The surface this antibody Fv covers lies on a thioesterase from a Planctomycetaceae bacterium. It takes in the end of a helix, the acidic loop that follows, and part of another helix near the C-terminus.

The target: MQSPPRVTTSHQRQFTVAAEDLVSLSPGQLDPVFSTPRLIWHVEETALELLGRYVDDDEVSVGVTVDVAHVAAALQGQEVVCEAQVVHVDGPTVVFHVEARENDRLLLSGVHRRRVVRTARLQNQLERLKNR

The starting Fv: VH: EVQLQQSGVELVRAGSSVKMSCKASGYTFTLFYINWVKQRPGQGLEWIGYNNAKTGETTYNEKFKGKTTLTVDKSSNTAYMQLRSLTSEDSAVYFCARASLRGRFLVIQYWGQGTTLTVSS VL: DIQMTQIPSSLSASLGDRVSISCRASQDISFAANWYQQKPDGTIKLLIYFADKLRSGVPSRFSGSGSGTDYSLTISNLEQEDIATYFCQQNYIYPLTFGGGTKLEIK

In silico complex, binder last:
């Protein structure tokens, strides 16, 4: 990254909870709810979109850590906003505070770490895995 | 360094097909996307679609899905666009363009010189 | 589809002037606005991406700004080489869509 994001840079991503986002914890007794893995997926996508604004043509970011608490349920059809805010930058590493909310109700918060890598270098590593 | 060299001017009759080319150089072809864009005078620019240069997978603007076929040849670093059932509405300049995917955002970066297509009746 | 409404359609200015071109999206595009320059010979290049990121090799007299639905390209200290048509474009959702263009002339 020639121009990394500044600390406090933020990005939001809004979406509607879809059928593929749901989990059935107790069919017949409970309605399906927004699953933790899918909410983490949306959170990661939000951080990925933020870094897409700062990576060079030949760079991508990969997820390194996700340390979050999923603290409230959501249902299909509800609108959710994910936010990623940069809290630390160290060379190719960017650390985010992440949140997801349905209106004023917090669904998830925590910390997500990503690393920027060169696309060609990563693809070379992937080709070696194919040829093991 | 990055260059997209497009095939030459096309003059064709209505009802026929045409296939134009876009040869890429100066970068690793399979790491990017080749887009196609139509420009008619007074109509501005219209995005047609793209190929993933590694997999050949395409995404089309629905408006062009039945009109165009987008392909790539990785061995020659060349992308192709075929237009079929030509009408006067297809007379335009057609650009190929290299893009990268950044998150979910496709960013068009480098453009070819354009190929002028004239469809005669 | 997201409609990009670009104003003005044409612009006449003097060397050294500061000009701005506006572009409005039919919905919030969250900084996913890009600007292209088409020279009179037909060649096109990327100037600005993600609303305000200057492409490497583009003169610093070009700048972009905006958020939500409203975006602008500003050219300060106009030079003869800036004679071109300028297009905004959104890459927030498919299909990618362009503004109608602004033809810039130097008087």
């Amino acid at each position: 990254m020639q121009s990394p994001p500044r600390v406090t840079t933020s990005h939001q991503r809004q979406f509607t909870v879809a059928a593929e986002d749901l989990v059935s914890l107790s069919p017949g007794q409970l309605d399906p709810v927004f699953s933790t893995p899918r909410l983490i997926w949306h959170v990661e996508e939000t951080a990925l979109e933020l870094l897409g604004r700062y990576v060079d043509d030949d760079e991508v970011s990969v997820g390194v850590t996700v340390d979050v608490a999923h603290v409230a349920a959501a249902l299909q059809g509800q609108e959710v906003v994910c936010e990623a805010q940069v809290v630390h930058v160290d060379g190719p590493t960017v650390v985010f505070h992440v949140e997801a909310r349905e209106n004023d109700r917090l669904l998830l918060s925590g910390v997500h770490r990503r690393r920027v890598v060169r696309t060609a270098r990563l693809q070379n590593q992937l080709e070696r895995l194919k040829n093991r | 360094e990055v260059q997209l060299q497009q095939s030459g001017v096309e003059l064709v009759r209505a009802g026929s097909s045409v296939k134009m080319s876009c040869k890429a150089s100066g970068y690793t072809f399979t790491l990017f996307y080749i887009n196609w864009v139509k420009q008619r005078p007074g109509q501005g620019l219209e995005w047609i679609g793209y190929n993933n240069a590694k997999t050949g997978e395409t995404t089309y603007n629905e408006k062009f899905k039945g009109k165009t076929t987008l392909t790539v040849d990785k061995s020659s670093n060349t992308a192709y666009m075929q237009l079929r059932s030509l009408t006067s509405e297809d007379s335009a300049v057609y650009f190929c363009a290299r893009a990268s995917l950044r998150g979910r955002f496709l960013v068009i970066q480098y453009w070819g010189q354009g190929t002028t297509l004239t469809v005669s009746s | 589809d997201i409609q990009m409404t670009q104003i003005p359609s044409s612009l006449s200015a003097s060397l050294g002037d500061r000009v701005s071109i506006s572009c409005r999206a039919s919905q919030d595009i969250s900084f996913a606005a890009n600007w292209y320059q088409q020279k009179p010979d037909g060649t096109i290049k990327l100037l600005i991406y993600f609303a305000d990121k200057l492409r490497s090799g583009v003169p610093s007299r070009f700048s972009g700004s905006g958020s939500g639905t409203d975006y602008s390209l500003t050219i300060s200290n106009l030079e003869q080489e800036d004679i071109a048509t300028y297009f905004c474009q959104q890459n927030y959702i498919y299909p990618l869509t362009f503004g109608g263009g602004t033809k810039l002339e130097i008087k």

All structures here are computed, and each effect comes from a model's rating of the interface, not from measurement. Numbering runs sequentially along each chain. Antibody residues are labelled heavy or light, and the others belong to the target. We compare each variant with the parent sequence, the best design so far.

## Heavy G103Y

Heavy G103, in CDR-H3, only grazes L48 and G52. With tyrosine here, predicted affinity is essentially unchanged, so the parent sequence stays. The ring lies against E45, L48 and E49 and hydrogen-bonds to E45, but heavy L31 loses A120 and Q123. Gains and losses may cancel.

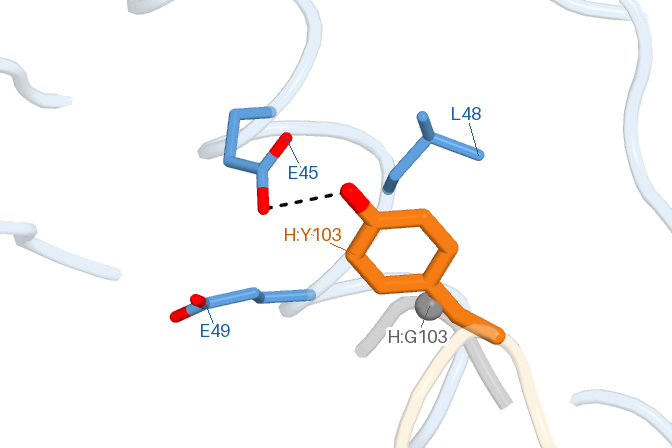
Heavy G103Y beside E45, L48 and E49, with the old side chain gray, the new one orange and target residues blue. Each close-up shows one of several predicted models, with close polar atoms joined by dashes; the text follows the consensus of the predictions, so the two can differ.

## Heavy L31E

In CDR-H1, heavy L31 rests against T119, A120 and Q123. Glutamate underperforms badly in silico and is dropped. No reliable binding pose emerges, so we can only suspect that a charge is a poor substitute for leucine's nonpolar contact.

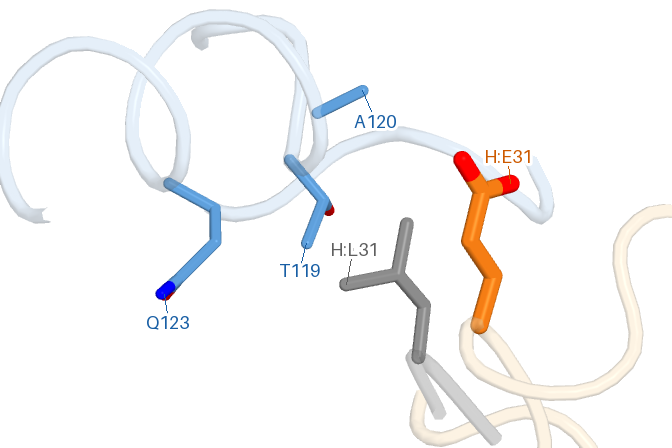
Heavy L31E with T119, A120 and Q123.

## Heavy R102S

Heavy R102, in CDR-H3, lies against G52 and V55, hydrogen-bonds to the V55 backbone and forms a salt bridge with D57. Serine is predicted to diminish binding sharply, and we keep arginine. The model cannot place this variant confidently, plausibly because serine has neither the reach nor the charge.

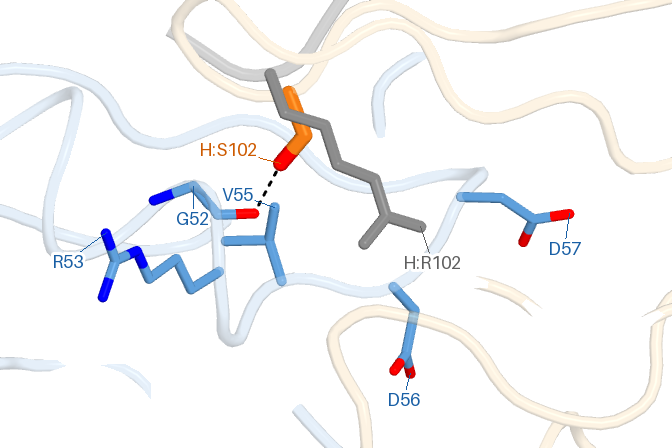
Heavy R102S with G52, R53, V55, D56 and D57.

## Heavy F32K

Heavy F32, in CDR-H1, sets its ring against D57. Predicted affinity is lower with lysine, so phenylalanine stays. Lysine gains a salt bridge and a backbone hydrogen bond with D57, while light R55 loses its own bridge there. The new charge may simply displace an existing partner, at the cost of the ring's packing.

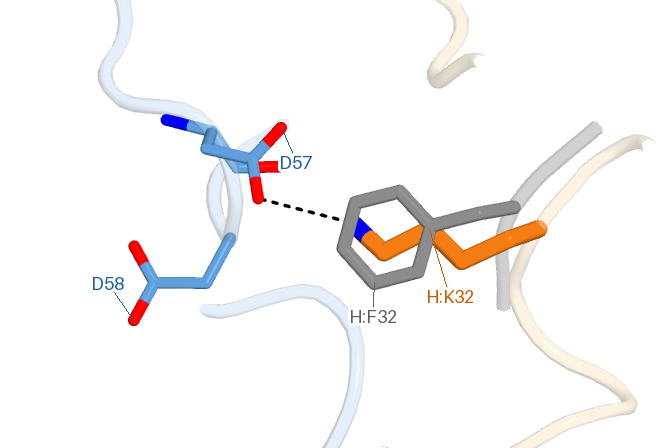
Heavy F32K with D57 and D58.

## Heavy R102K

We return to heavy R102, with its hold on G52, V55 and D57, and try lysine. This variant outperforms in silico and becomes the parent sequence. Lysine keeps those contacts and adds a hydrogen bond to the D56 backbone, suggesting that its compact charged tip fits the loop better. Heavy R104 also no longer sits near the like charge of R13.

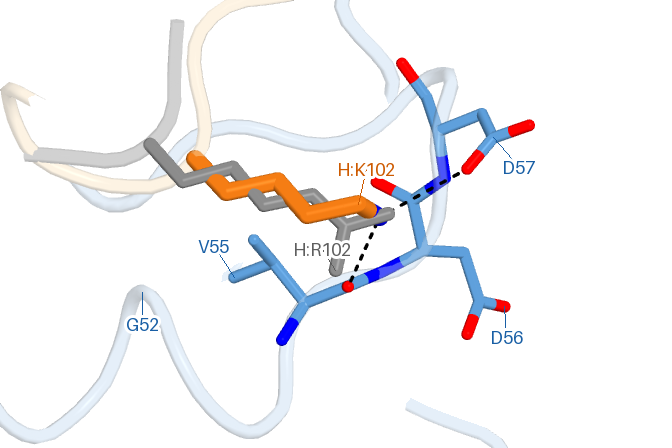
Heavy R102K with G52, V55, D56 and D57.

## Heavy L31M

Methionine now replaces heavy L31 against T119, A120 and Q123. Predicted binding holds level, and leucine remains. Methionine loses A120 but keeps the other two, so another hydrophobic side chain apparently serves about as well.

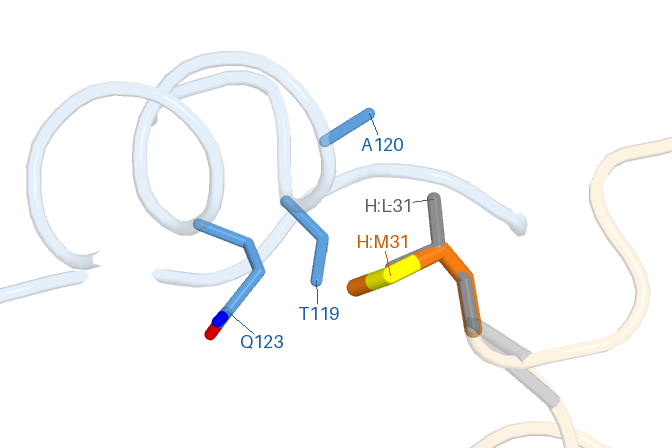
Heavy L31M with T119, A120 and Q123.

## Heavy Q109N

Heavy Q109, in CDR-H3, leans on D57 and hydrogen-bonds to it. The shorter asparagine underperforms in silico and is set aside. Both contacts survive, but light F31 loses H11 and R53, and light D52 loses its salt bridge to R53. The cost may be indirect, arising in this parent sequence's light chain contacts.

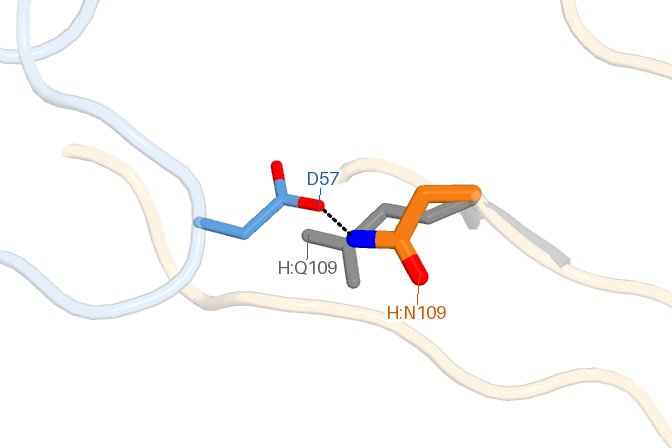
Heavy Q109N with D57.

## Heavy F32Y/Q109N and light F31N

Heavy F32 and heavy Q109 both contact D57, while light F31, in CDR-L1, lies against H11 and R53. Changing all three makes predicted affinity far lower, and none is kept. Heavy N109 still holds D57, but heavy Y32 only brushes D57 and D58, and light N31 hardly reaches R53. Reduced aromatic packing may contribute, though we cannot apportion the blame.

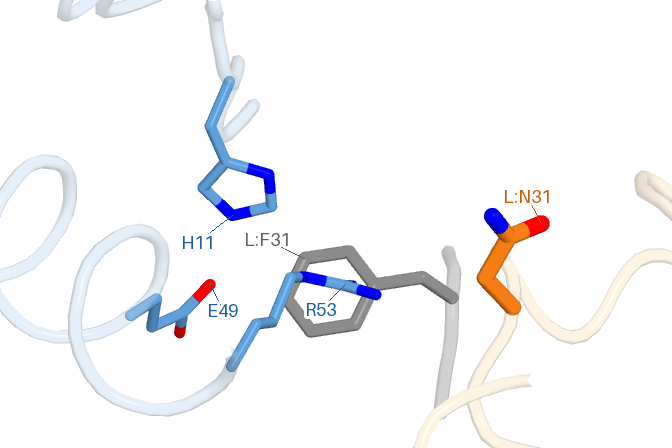
Light F31N with H11, E49 and R53.

## Heavy K102Q

Heavy K102 contacts G52, V55 and the D56 backbone, and pairs with the charge of D57. Glutamine is predicted to diminish binding severely, so lysine stays. Glutamine still rests on G52 and V55 and hydrogen-bonds to their backbones, but the salt bridge is gone. Taken with serine, this argues that the position needs a positive charge.

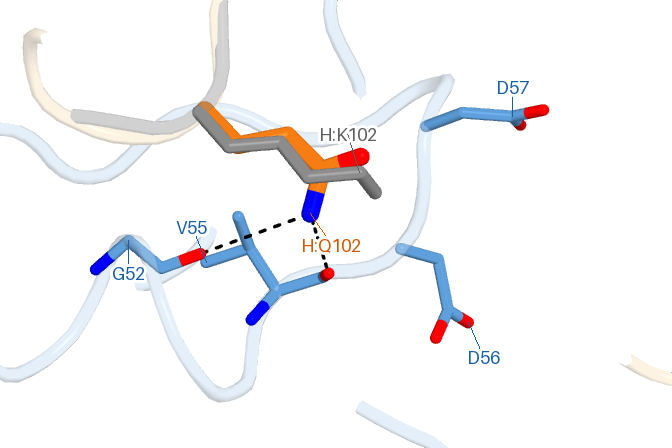
Heavy K102Q with G52, V55, D56 and D57.

## Heavy F32Y

Now tyrosine alone replaces heavy F32, the ring against D57. The variant underperforms in silico, leaving the parent sequence in place. Tyrosine makes only glancing contact with D57 and D58, and the light chain loses its H11 contact and its salt bridge to R53. The added hydroxyl may keep the ring from seating properly.

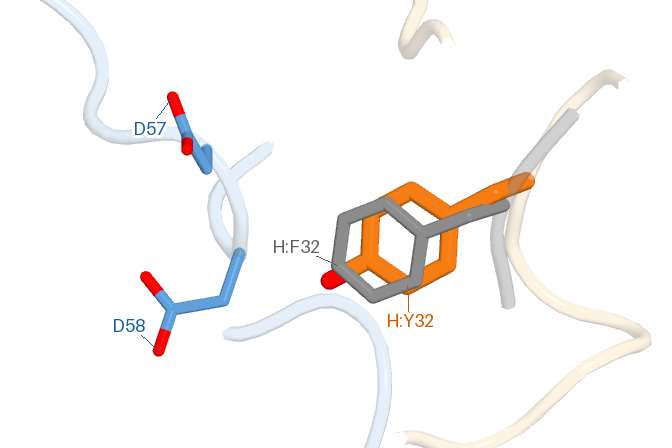
Heavy F32Y with D57 and D58.

## Heavy F105S

Heavy F105, in CDR-H3, sits against E49. Serine is predicted to boost binding, and we carry it forward. It makes no consistent target contact itself, but heavy R104 switches its salt bridge from E49 to E45 and settles against L48. Removing the ring may free that arginine to find a better position.

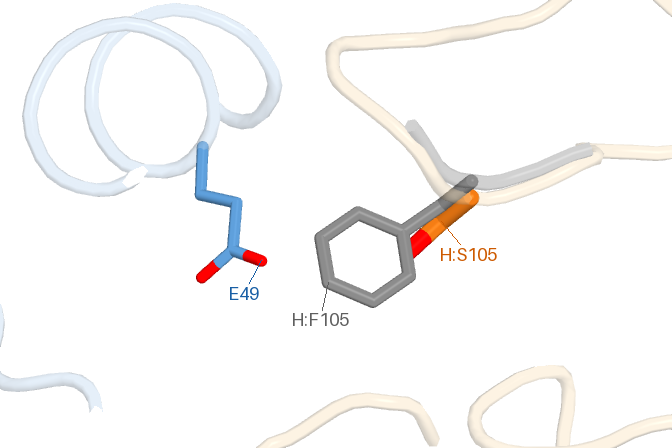
Heavy F105S with E49.

## Heavy L31E

In this parent sequence heavy L31 still contacts T119, A120 and Q123, and glutamate is tried again. Predicted affinity is lower, so it is not adopted. This time there is a pose, with glutamate just skimming A120. Lost packing is a plausible cause.

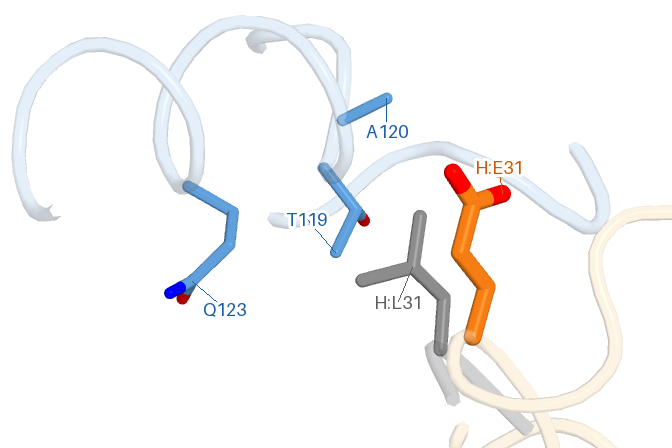
Heavy L31E with T119, A120 and Q123.

## Heavy T58A

Heavy T58, in CDR-H2, has no lasting contact with the target. Alanine makes no appreciable difference in silico, and the parent sequence stands. It makes no contact either, which probably explains the indifference.

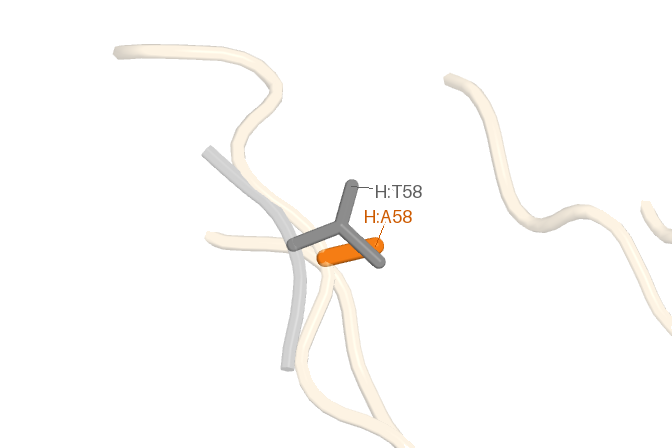
Heavy T58A, with no target residue near enough to draw.

## Heavy L31E/T58A and light Y49E

Heavy L31 lies against T119, A120 and Q123, while heavy T58 and the framework residue light Y49 make no regular target contact. Together, the mutations are predicted to boost binding, and all three enter the parent sequence.

Heavy E31 hardly touches A120, heavy A58 stays clear, and light E49 sits near the like charge of D57. Elsewhere, heavy S100 gains contact with D57, and heavy K54 is no longer close to the positive K130. These contacts do not readily explain the gain. The heavy mutations do not help singly, but light Y49E is never tested alone, so the credit stays with the combination.

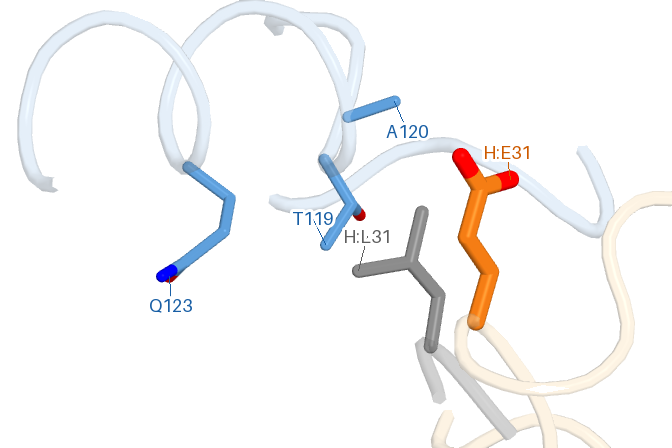
Heavy L31E with T119, A120 and Q123.

## Heavy Q109N

Heavy Q109 still leans on D57 and hydrogen-bonds to it when asparagine is tried again. Predicted affinity is about the same, and glutamine stays. Asparagine keeps the hydrogen bond without the packing. Its earlier penalty seems to depend on the surrounding sequence.

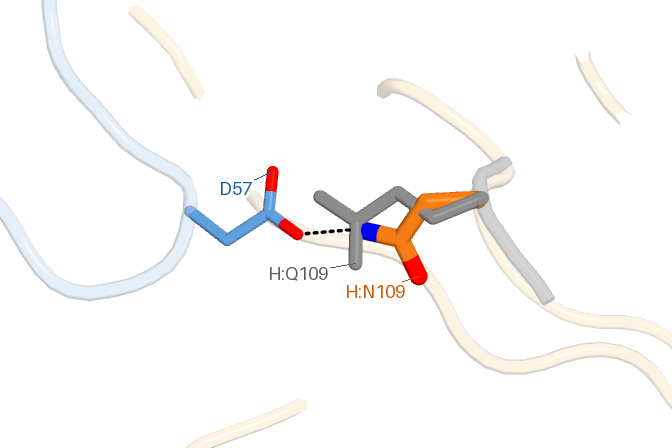
Heavy Q109N with D57.

## The design and its target

The best design carries heavy L31E/T58A/R102K/F105S and light Y49E. Its interface is confidently modelled, and its predicted affinity is far higher than at the start.

Its sequence: VH: EVQLQQSGVELVRAGSSVKMSCKASGYTFTEFYINWVKQRPGQGLEWIGYNNAKTGEATYNEKFKGKTTLTVDKSSNTAYMQLRSLTSEDSAVYFCARASLKGRSLVIQYWGQGTTLTVSS VL: DIQMTQIPSSLSASLGDRVSISCRASQDISFAANWYQQKPDGTIKLLIEFADKLRSGVPSRFSGSGSGTDYSLTISNLEQEDIATYFCQQNYIYPLTFGGGTKLEIK

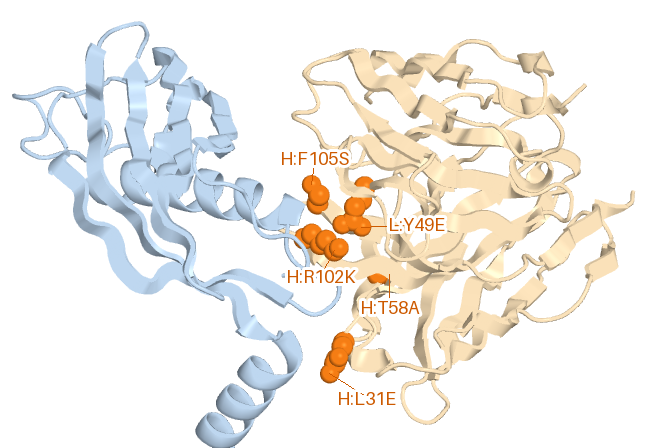
The whole final complex, with the target pale blue, the binder pale orange and side chains that differ from the start as orange spheres.

The predictions favor an interface centred on D57, with salt bridges from heavy R98, heavy K102 and light R55, and hydrogen bonds from heavy S100 and heavy Q109. Heavy 102 needs a long, positive side chain, preferably lysine, and heavy 32 does best with phenylalanine.

Along the neighbouring helix, they favor a small serine at heavy 105, with heavy R104 reaching E45 and L48. Light F31 and light F50 supply aromatic contact with R53, and on the other helix heavy K54 pairs with E127.

What they argue against is a neutral residue at heavy 102, lysine or tyrosine at heavy 32, and glutamate at heavy 31 as a lone mutation.